# A nanobody against an HPF/RaiA family protein

A glycine sits in the helix at this site, leaving a stretch of surface with no side chain next to an exposed β-strand. The target is an HPF/RaiA family ribosome-associated protein from an Acidobacteriota bacterium, possibly a single domain of it. All structures and binding changes here were computed by a model, and none was measured.

Target: MARIHFKREFPADPSLRTAVERSLAQLPEEYSVSISVREGTDDWSVQVVGPVSVVAGRIPVNDQQPEAITRCVGQMIRGLHRS

Starting nanobody: QVQLQESGGGLVQAGGSLRLSCAASGRTSILNSMGWFRQAPGKEREFVTAISIRSGRTNYADSVKGRFTISRDNAKNTAYLQMNSLKPEDTAVYYCAGIIIIYGRYNFEITYWGQGTQVTVSS

The two are predicted to dock like this:
Amino acid sequence: MARIHFKREFPADPSLRTAVERSLAQLPEEYSVSISVREGTDDWSVQVVGPVSVVAGRIPVNDQQPEAITRCVGQMIRGLHRS
Amino acid sequence: QVQLQESGGGLVQAGGSLRLSCAASGRTSILNSMGWFRQAPGKEREFVTAISIRSGRTNYADSVKGRFTISRDNAKNTAYLQMNSLKPEDTAVYYCAGIIIIYGRYNFEITYWGQGTQVTVSS
């Protein structure tokens, strides 16, 4: 039930957006996620906002699948818990 | 986890000075940088300054350059913000930030926040 914000330039394709939302379905609701395409590089930018921290990461063009967002967010959450 | 505790805020007249402190505790050896952000009422949190723990390199927002100085005591995991020539526009809650960069398949930047300390500059 985390809020997911697709920012300008992220593909509007409903199938892609639904796949991303499904991939993040187990993210706790205290988190919110912003996903965008970085101008100039076409990397996906992912920002996870938690209660006491913010995590920012990027997914390069050659690894852009909905599952990569799940892996990226999973690594972010794991980093928060380990630190 | 990293815990951050700010101190040193208060009320000061324009032209005055304040020194903020931020003590980091917990797993502080993983920090890449420490810094300060601020948030005035009704505005978004904005970057003020940061210092790289390893290199000591500093960065300042243009609005504070020449008036604010960040420093760090390496032994204490404590950052200091000396604020001189304060203006009413500097009134805000000042948040200490601890910044971690994690390298891997996807590089990440984690920013931890303190709870903030109020700085009020009266005219």
């Amino acid at each position: 039930m985390a809020r997911i914000h697709f920012k300008r330039e992220f593909p509007a394709d409903p199938s892609l957006r639904t796949a991303v939302e499904r991939s993040l379905a187990q993210l706790p609701e205290e988190y919110s996620v912003s996903i965008s395409v970085r101008e100039g590089t076409d990397d996906w930018s992912v920002q996870v906002v938690g209660p006491v921290s913010v995590v920012a990461g990027r997914i390069p063009v050659n690894d852009q699948q909905p599952e990569a967002i799940t892996r990226c967010v999973g690594q972010m959450i794991r980093g928060l818990h380990r630190s | 986890q990293v815990q951050l505790q700010e101190s040193g805020g208060g009320l000061v007249q324009a032209g005055g000075s304040l020194r903020l402190s931020c003590a980091a505790s917990g797993r502080t050896s993983i920090l890449n940088s420490m810094g300060w952000f601020r948030q005035a009422p009704g505005k978004e949190r904005e970057f003020v300054t940061a210092i790289s723990i390893r290199s000591g390199r500093t960065n300042y927002a243009d609005s504070v350059k020449g008036r604010f100085t960040i420093s760090r005591d390496n032994a204490k995991n404590t950052a200091y913000l000396q604020m001189n020539s304060l203006k009413p526009e500097d009134t805000a809650v000042y948040y200490c930030a601890g910044i971690i960069i994690i390298y891997g398949r996807y590089n990440f930047e984690i920013t931890y926040w303190g709870q903030g300390t109020q700085v009020t500059v009266s005219s």

Numbering is sequential along each chain, without an antibody numbering scheme. The nanobody's CDR3 and adjoining framework paired backbone to backbone with target V52, V54 and A56, while CDR3 side chains reached the helix carrying target R71, Q75 and G79. Each trial mutated the incumbent, the best design so far. Target residues are marked as such; all others are the nanobody's.

## Trial 1: R105→Y

R105, in CDR3, formed a salt bridge with target D63 but lay near the positive target R71. With tyrosine, predicted affinity rose, and this design became the incumbent. Y105 packed against target R71, and Y106 gained a backbone hydrogen bond to target Q75. Replacing repulsion with packing probably outweighed the lost salt bridge.

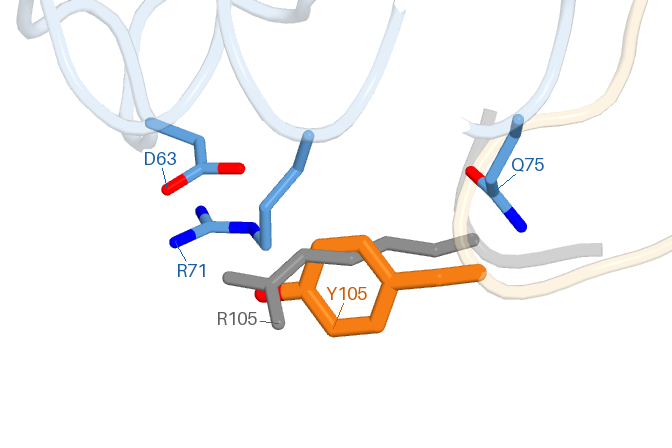
R105→Y near target D63, R71 and Q75, with the old side chain gray, the new one orange and target residues blue. Throughout, dashed lines are the polar contacts of just the one model drawn; the text follows the consensus of the predictions, so the two can differ.

## Trial 2: E109→T and Y112→H

E109 paired with target A56 through its backbone, while Y112 touched target S53 and hydrogen-bonded to target S83. Together the mutations were predicted to strengthen binding, and both were kept. T109 preserved the pairing, and H112 still bonded to target S83. The contacts show no clear source for the gain, and neither mutation was tested alone.

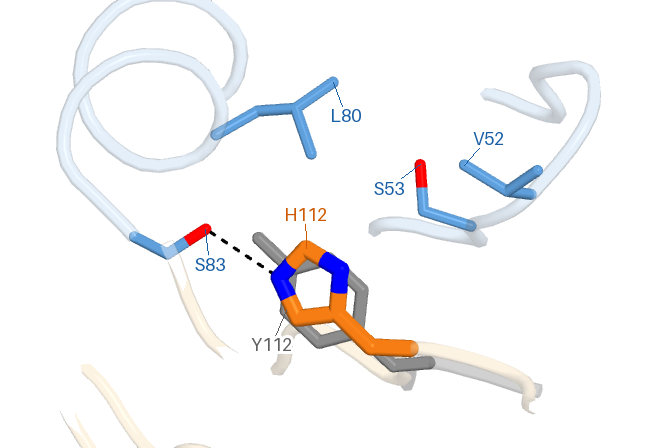
Y112→H beside target S53, L80 and S83.

## Trial 3: R27→E and I110→M

R27, in CDR1, hydrogen-bonded to the backbone of target R82. I110 packed between strand and helix, on target V55, G79 and L80. The variant was predicted to bind far more weakly. E27 made no steady contact, and M110 extended to target S83, which H112 no longer touched. The longer methionine may have crowded its neighbour, though either mutation could have contributed.

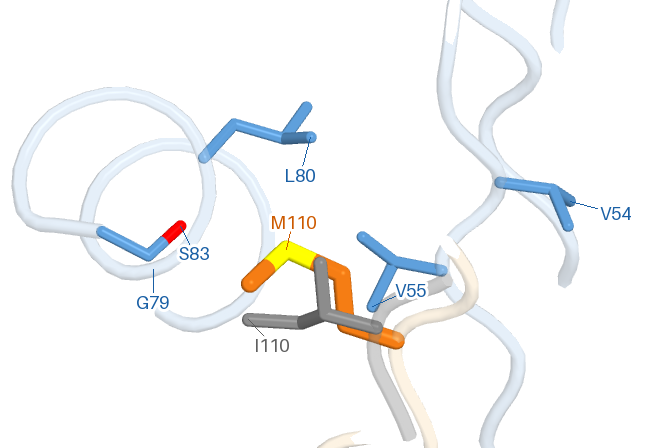
I110→M among target V55, G79, L80 and S83.

## Trial 4: R27→F

Phenylalanine replaced the arginine that bonded to target R82. Predicted affinity hardly moved, and the incumbent stayed. F27 only grazed that residue, suggesting that the hydrogen bond was worth little.

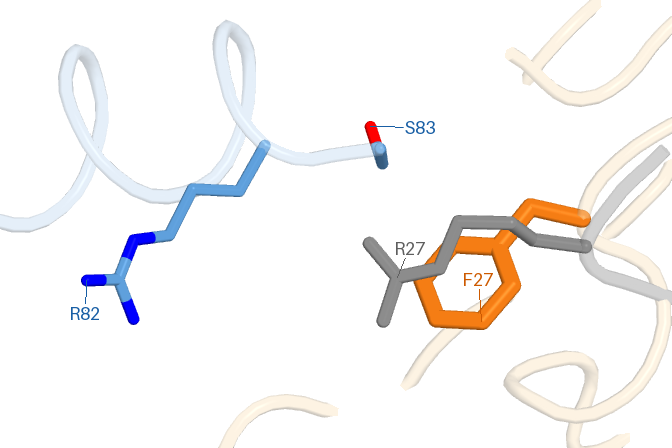
R27→F near target R82 and S83.

## Trial 5: R27→D and H112→M

R27 and H112 hydrogen-bonded to target R82 and S83, respectively. The double mutant was expected to be a weaker binder. D27 had no lasting contact, M112 touched target S83 without a hydrogen bond, and I30 lost its packing there. Losing histidine's polar contact is a plausible cause, but it was not isolated.

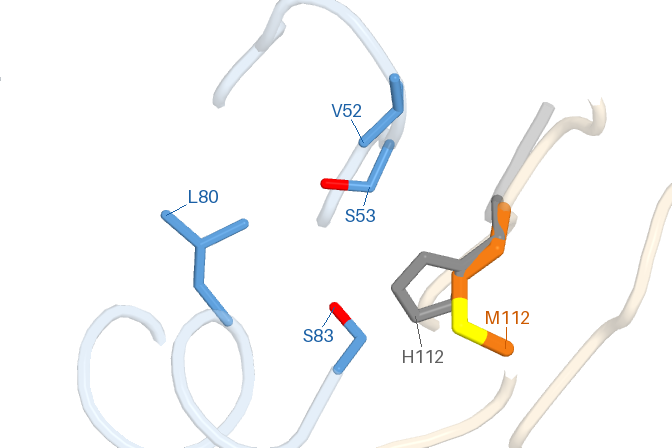
H112→M beside target S53, L80 and S83.

## Trial 6: N107→D and I110→T

N107 brushed target G57 and R58, while I110 lay against target V55, G79 and L80. Predicted affinity fell sharply. The model could not place this nanobody with confidence, so no new contacts can be described. Threonine, smaller and more polar, may have suited that nonpolar patch poorly.

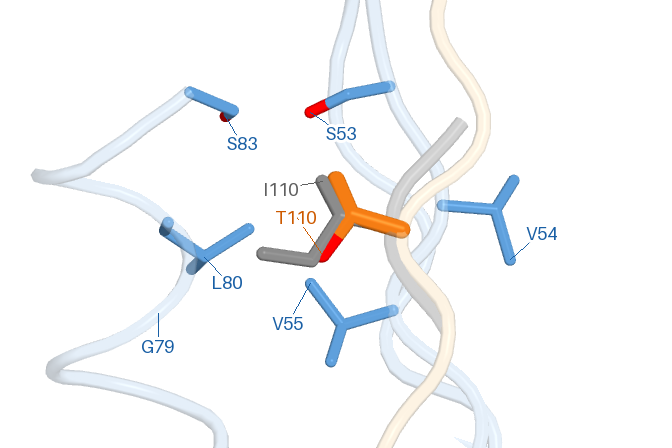
I110→T with target V55, G79 and L80.

## Trial 7: F108→T

The F108 ring spanned target V55, Q75, M76 and G79. Threonine was predicted to weaken binding. Of those partners T108 kept only target M76, so it was probably too short to bridge strand and helix.

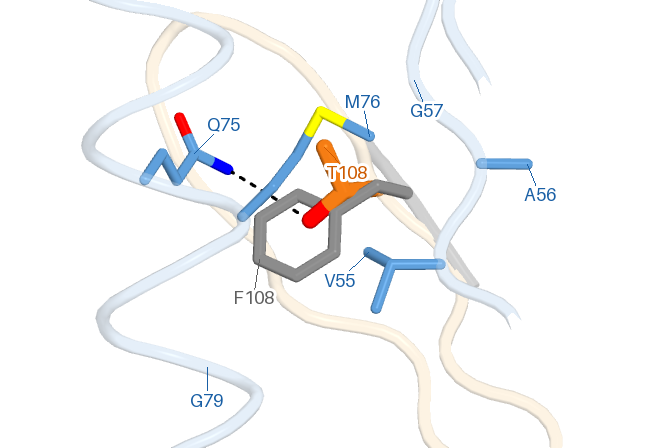
F108→T near target V55, Q75, M76 and G79.

## Trial 8: R27→T and I110→M

R27 bonded to target R82, and I110 covered target V55, G79 and L80. This pair was predicted to bind more weakly. T27 held no steady contact, M110 shifted toward target S83, and neither M110 nor F108 packed on target G79. A flexible, unbranched chain may fit over the glycine less snugly than isoleucine.

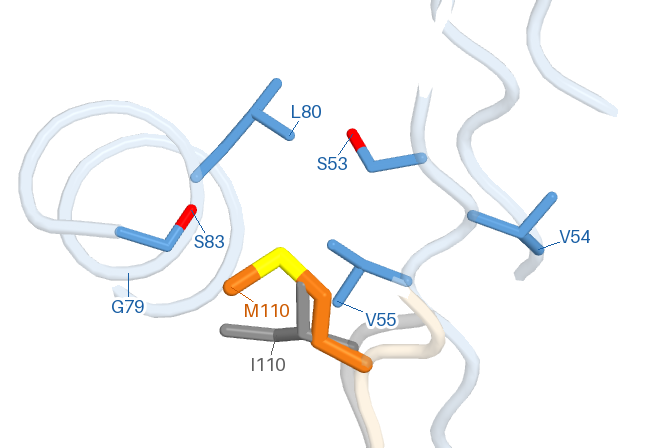
I110→M with target V55, G79, L80 and S83.

## Trial 9: Y106→W and F108→M

Y106 packed on target P60, R71 and C72 and hydrogen-bonded to target R71, while F108 bridged strand and helix. The result was expected to be a much weaker binder. W106 retained the packing but lacked the bond, and M108 lost target V55 and G79. Either change could have loosened the fit.

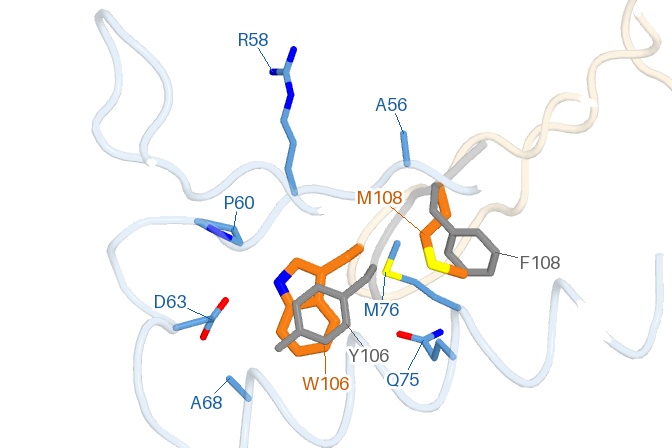
Y106→W and F108→M near target P60, D63, Q75 and M76.

## Trial 10: R27→T

R27, the partner of target R82, now became threonine on its own. Predicted binding was essentially unchanged, and the mutation was not kept. T27 merely skimmed target S83. This points to I110→M as the cause of the loss in trial 8.

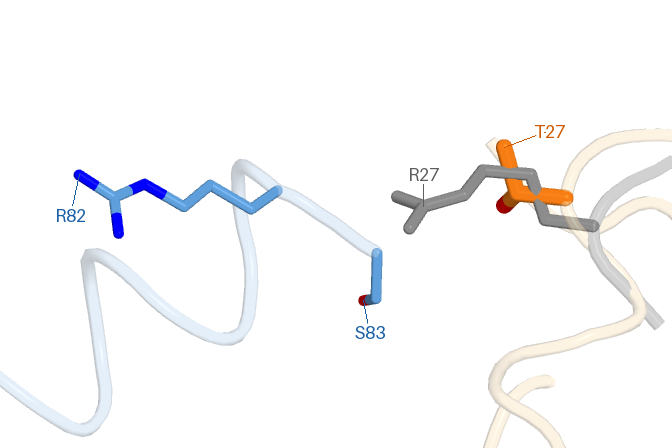
R27→T near target R82 and S83.

## Trial 11: T109→F

T109 met the target only through its backbone bond to target A56. With phenylalanine, predicted affinity fell steeply. The bond survived and Q1 lost its packing on target S83, which hardly explains so large a drop. A bulky ring may have disfavoured the bound loop shape.

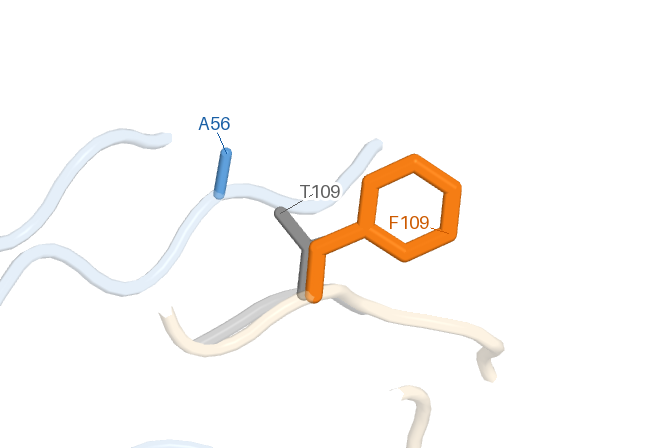
T109→F opposite target A56.

## Trial 12: Y106→E and F108→Y

Y106 lay on target P60, R71 and C72, and F108 on the patch around target M76. Changing both was predicted to weaken binding greatly. No reliable bound structure emerged. Glutamate removed an aromatic surface and tyrosine added a hydroxyl to a mostly nonpolar contact, so either might have been costly.

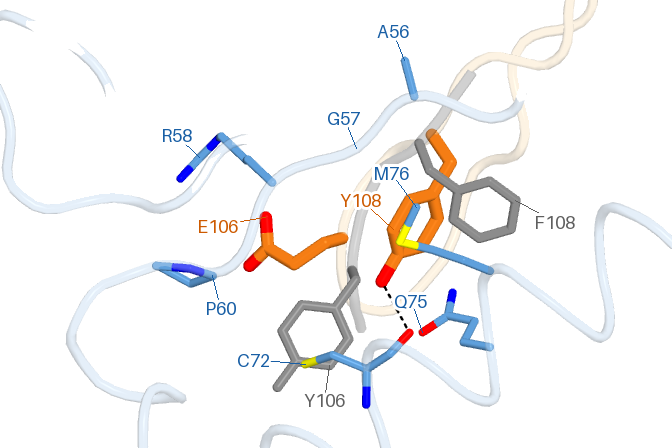
Y106→E and F108→Y near target P60, C72, Q75 and M76.

## Trial 13: F108→W and T109→S

F108 touched target V55, Q75, M76 and G79, and T109 paired with target A56. Predicted affinity fell. S109 kept the pairing, while W108 reached target V46, G57 and C72 but left target Q75 and G79. Y106 also lost target R71. The larger ring may have displaced useful contacts, although serine's share is unknown.

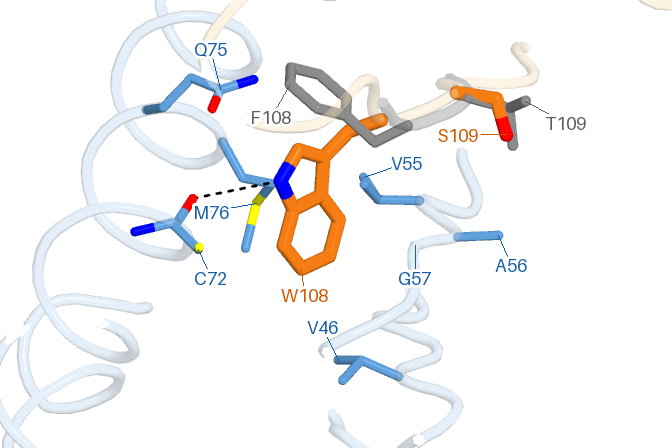
F108→W and T109→S near target V46, A56, C72 and M76.

## Trial 14: G104→A

G104, in CDR3, had no steady partner on the target. The alanine variant was predicted to bind more tightly and became the incumbent. A104 packed on target Q75, while Y106 gained target A68 and switched its hydrogen bond from target R71 to target D63. The methyl group probably added packing and may have stiffened the loop.

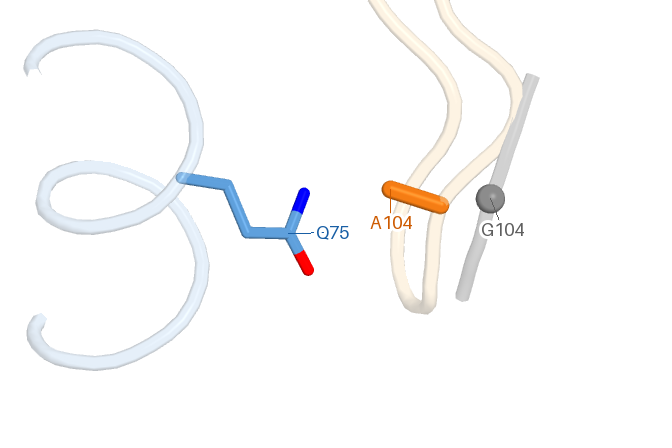
G104→A beside target Q75.

## Trial 15: I110→Q

I110 still rested on target V55, G79 and L80. Glutamine was expected to make a far weaker binder. The model found no trustworthy placement, consistent with a polar amide being ill suited to this hydrophobic patch.

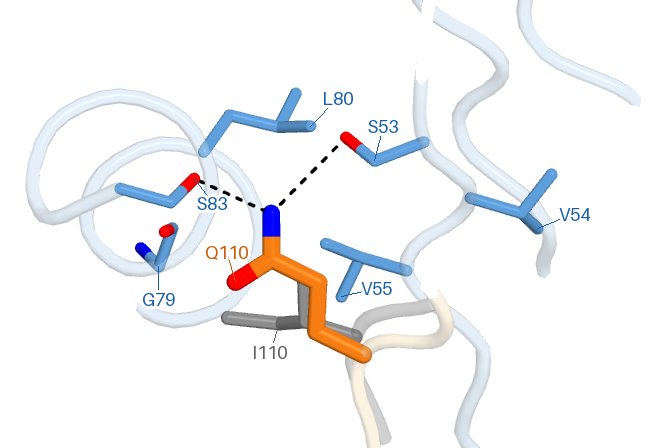
I110→Q with target V55, G79 and L80.

## Trial 16: R27→Q

Glutamine took the place of R27, which bonded to the backbone of target R82. Predicted affinity held about level, leaving the incumbent in place. Q27 had only a glancing contact with target S83, again suggesting a dispensable bond.

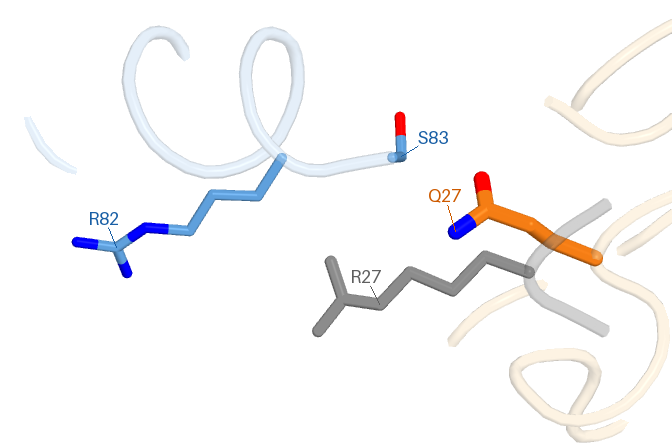
R27→Q near target R82 and S83.

## Trial 17: N107→D

N107 lay at the fringe of target G57 and R58. Aspartate made little difference to predicted binding and was not adopted. D107 stayed equally peripheral, forming no salt bridge with target R58. This implicates I110→T in trial 6, although the incumbent had since gained A104.

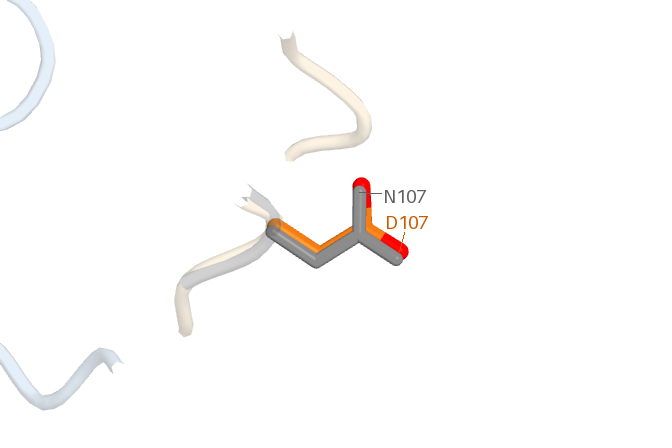
N107→D, with no target residue close enough to draw.

## Trial 18: F108→I and I110→T

F108 and I110 both packed on target V55 and G79. The double mutant was predicted to bind much more weakly. I108 kept only target Q75 and M76, T110 kept only target V55, and Y105 left target R71. Shrinking both side chains probably hollowed out the interface core.

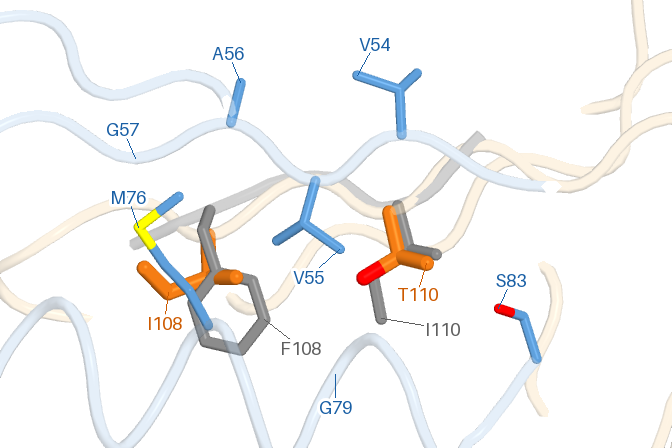
F108→I and I110→T near target V55, M76 and G79.

## Trial 19: R27→H and T111→D

R27 bonded to target R82, and T111 paired with the backbone of target V54. These mutations were predicted to weaken binding, so the incumbent stayed. H27 scarcely reached target R82, and D111 kept the pairing. Given the tolerance at position 27, aspartate, a poor strand former, is the likelier cause, though it was not tested alone.

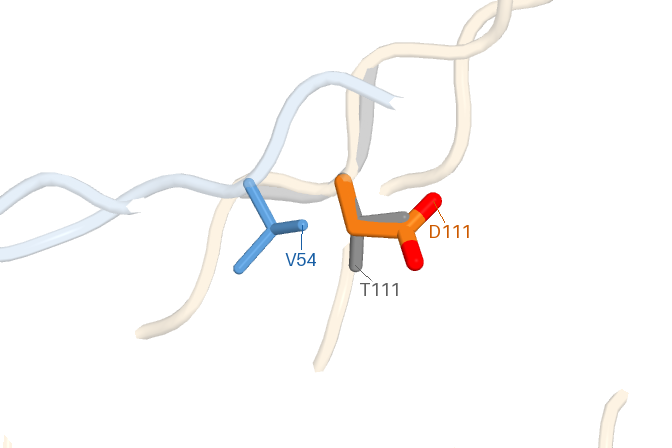
T111→D opposite target V54.

## The final design

The best design came from trial 14 and carried G104→A, R105→Y, E109→T and Y112→H. It was expected to be a far stronger binder than the start, with moderate confidence in the modelled interface.

Final nanobody: QVQLQESGGGLVQAGGSLRLSCAASGRTSILNSMGWFRQAPGKEREFVTAISIRSGRTNYADSVKGRFTISRDNAKNTAYLQMNSLKPEDTAVYYCAGIIIIYAYYNFTITHWGQGTQVTVSS

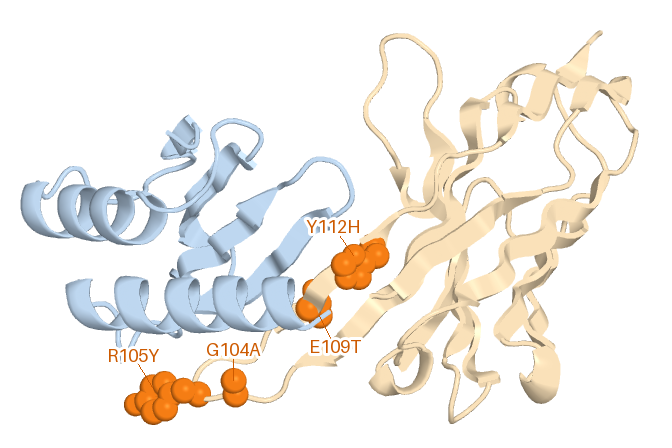
The final complex, with the target pale blue, the nanobody pale orange and the changed side chains as orange spheres.

## What this target wants

The predictions favor a hydrophobic core, with F108 and I110 covering target V55, M76, G79 and L80. Every variant that altered either position lost predicted affinity, whether the replacement was smaller, larger, more flexible or polar.

Along the helix, they favor a small methyl group at 104 against target Q75, and tyrosine at 105 in place of a positive charge beside target R71. Y106 packed broadly around target P60, R71 and C72, although it was never mutated alone.

Along the strand, they favor backbone pairing through T109, T111 and W113, with a hydrogen-bonding side chain at 112 for target S83. A bulky ring at 109 is best avoided, and possibly aspartate at 111. Positions 27 and 107 tolerated the single mutations tried and appeared to contribute little to predicted binding.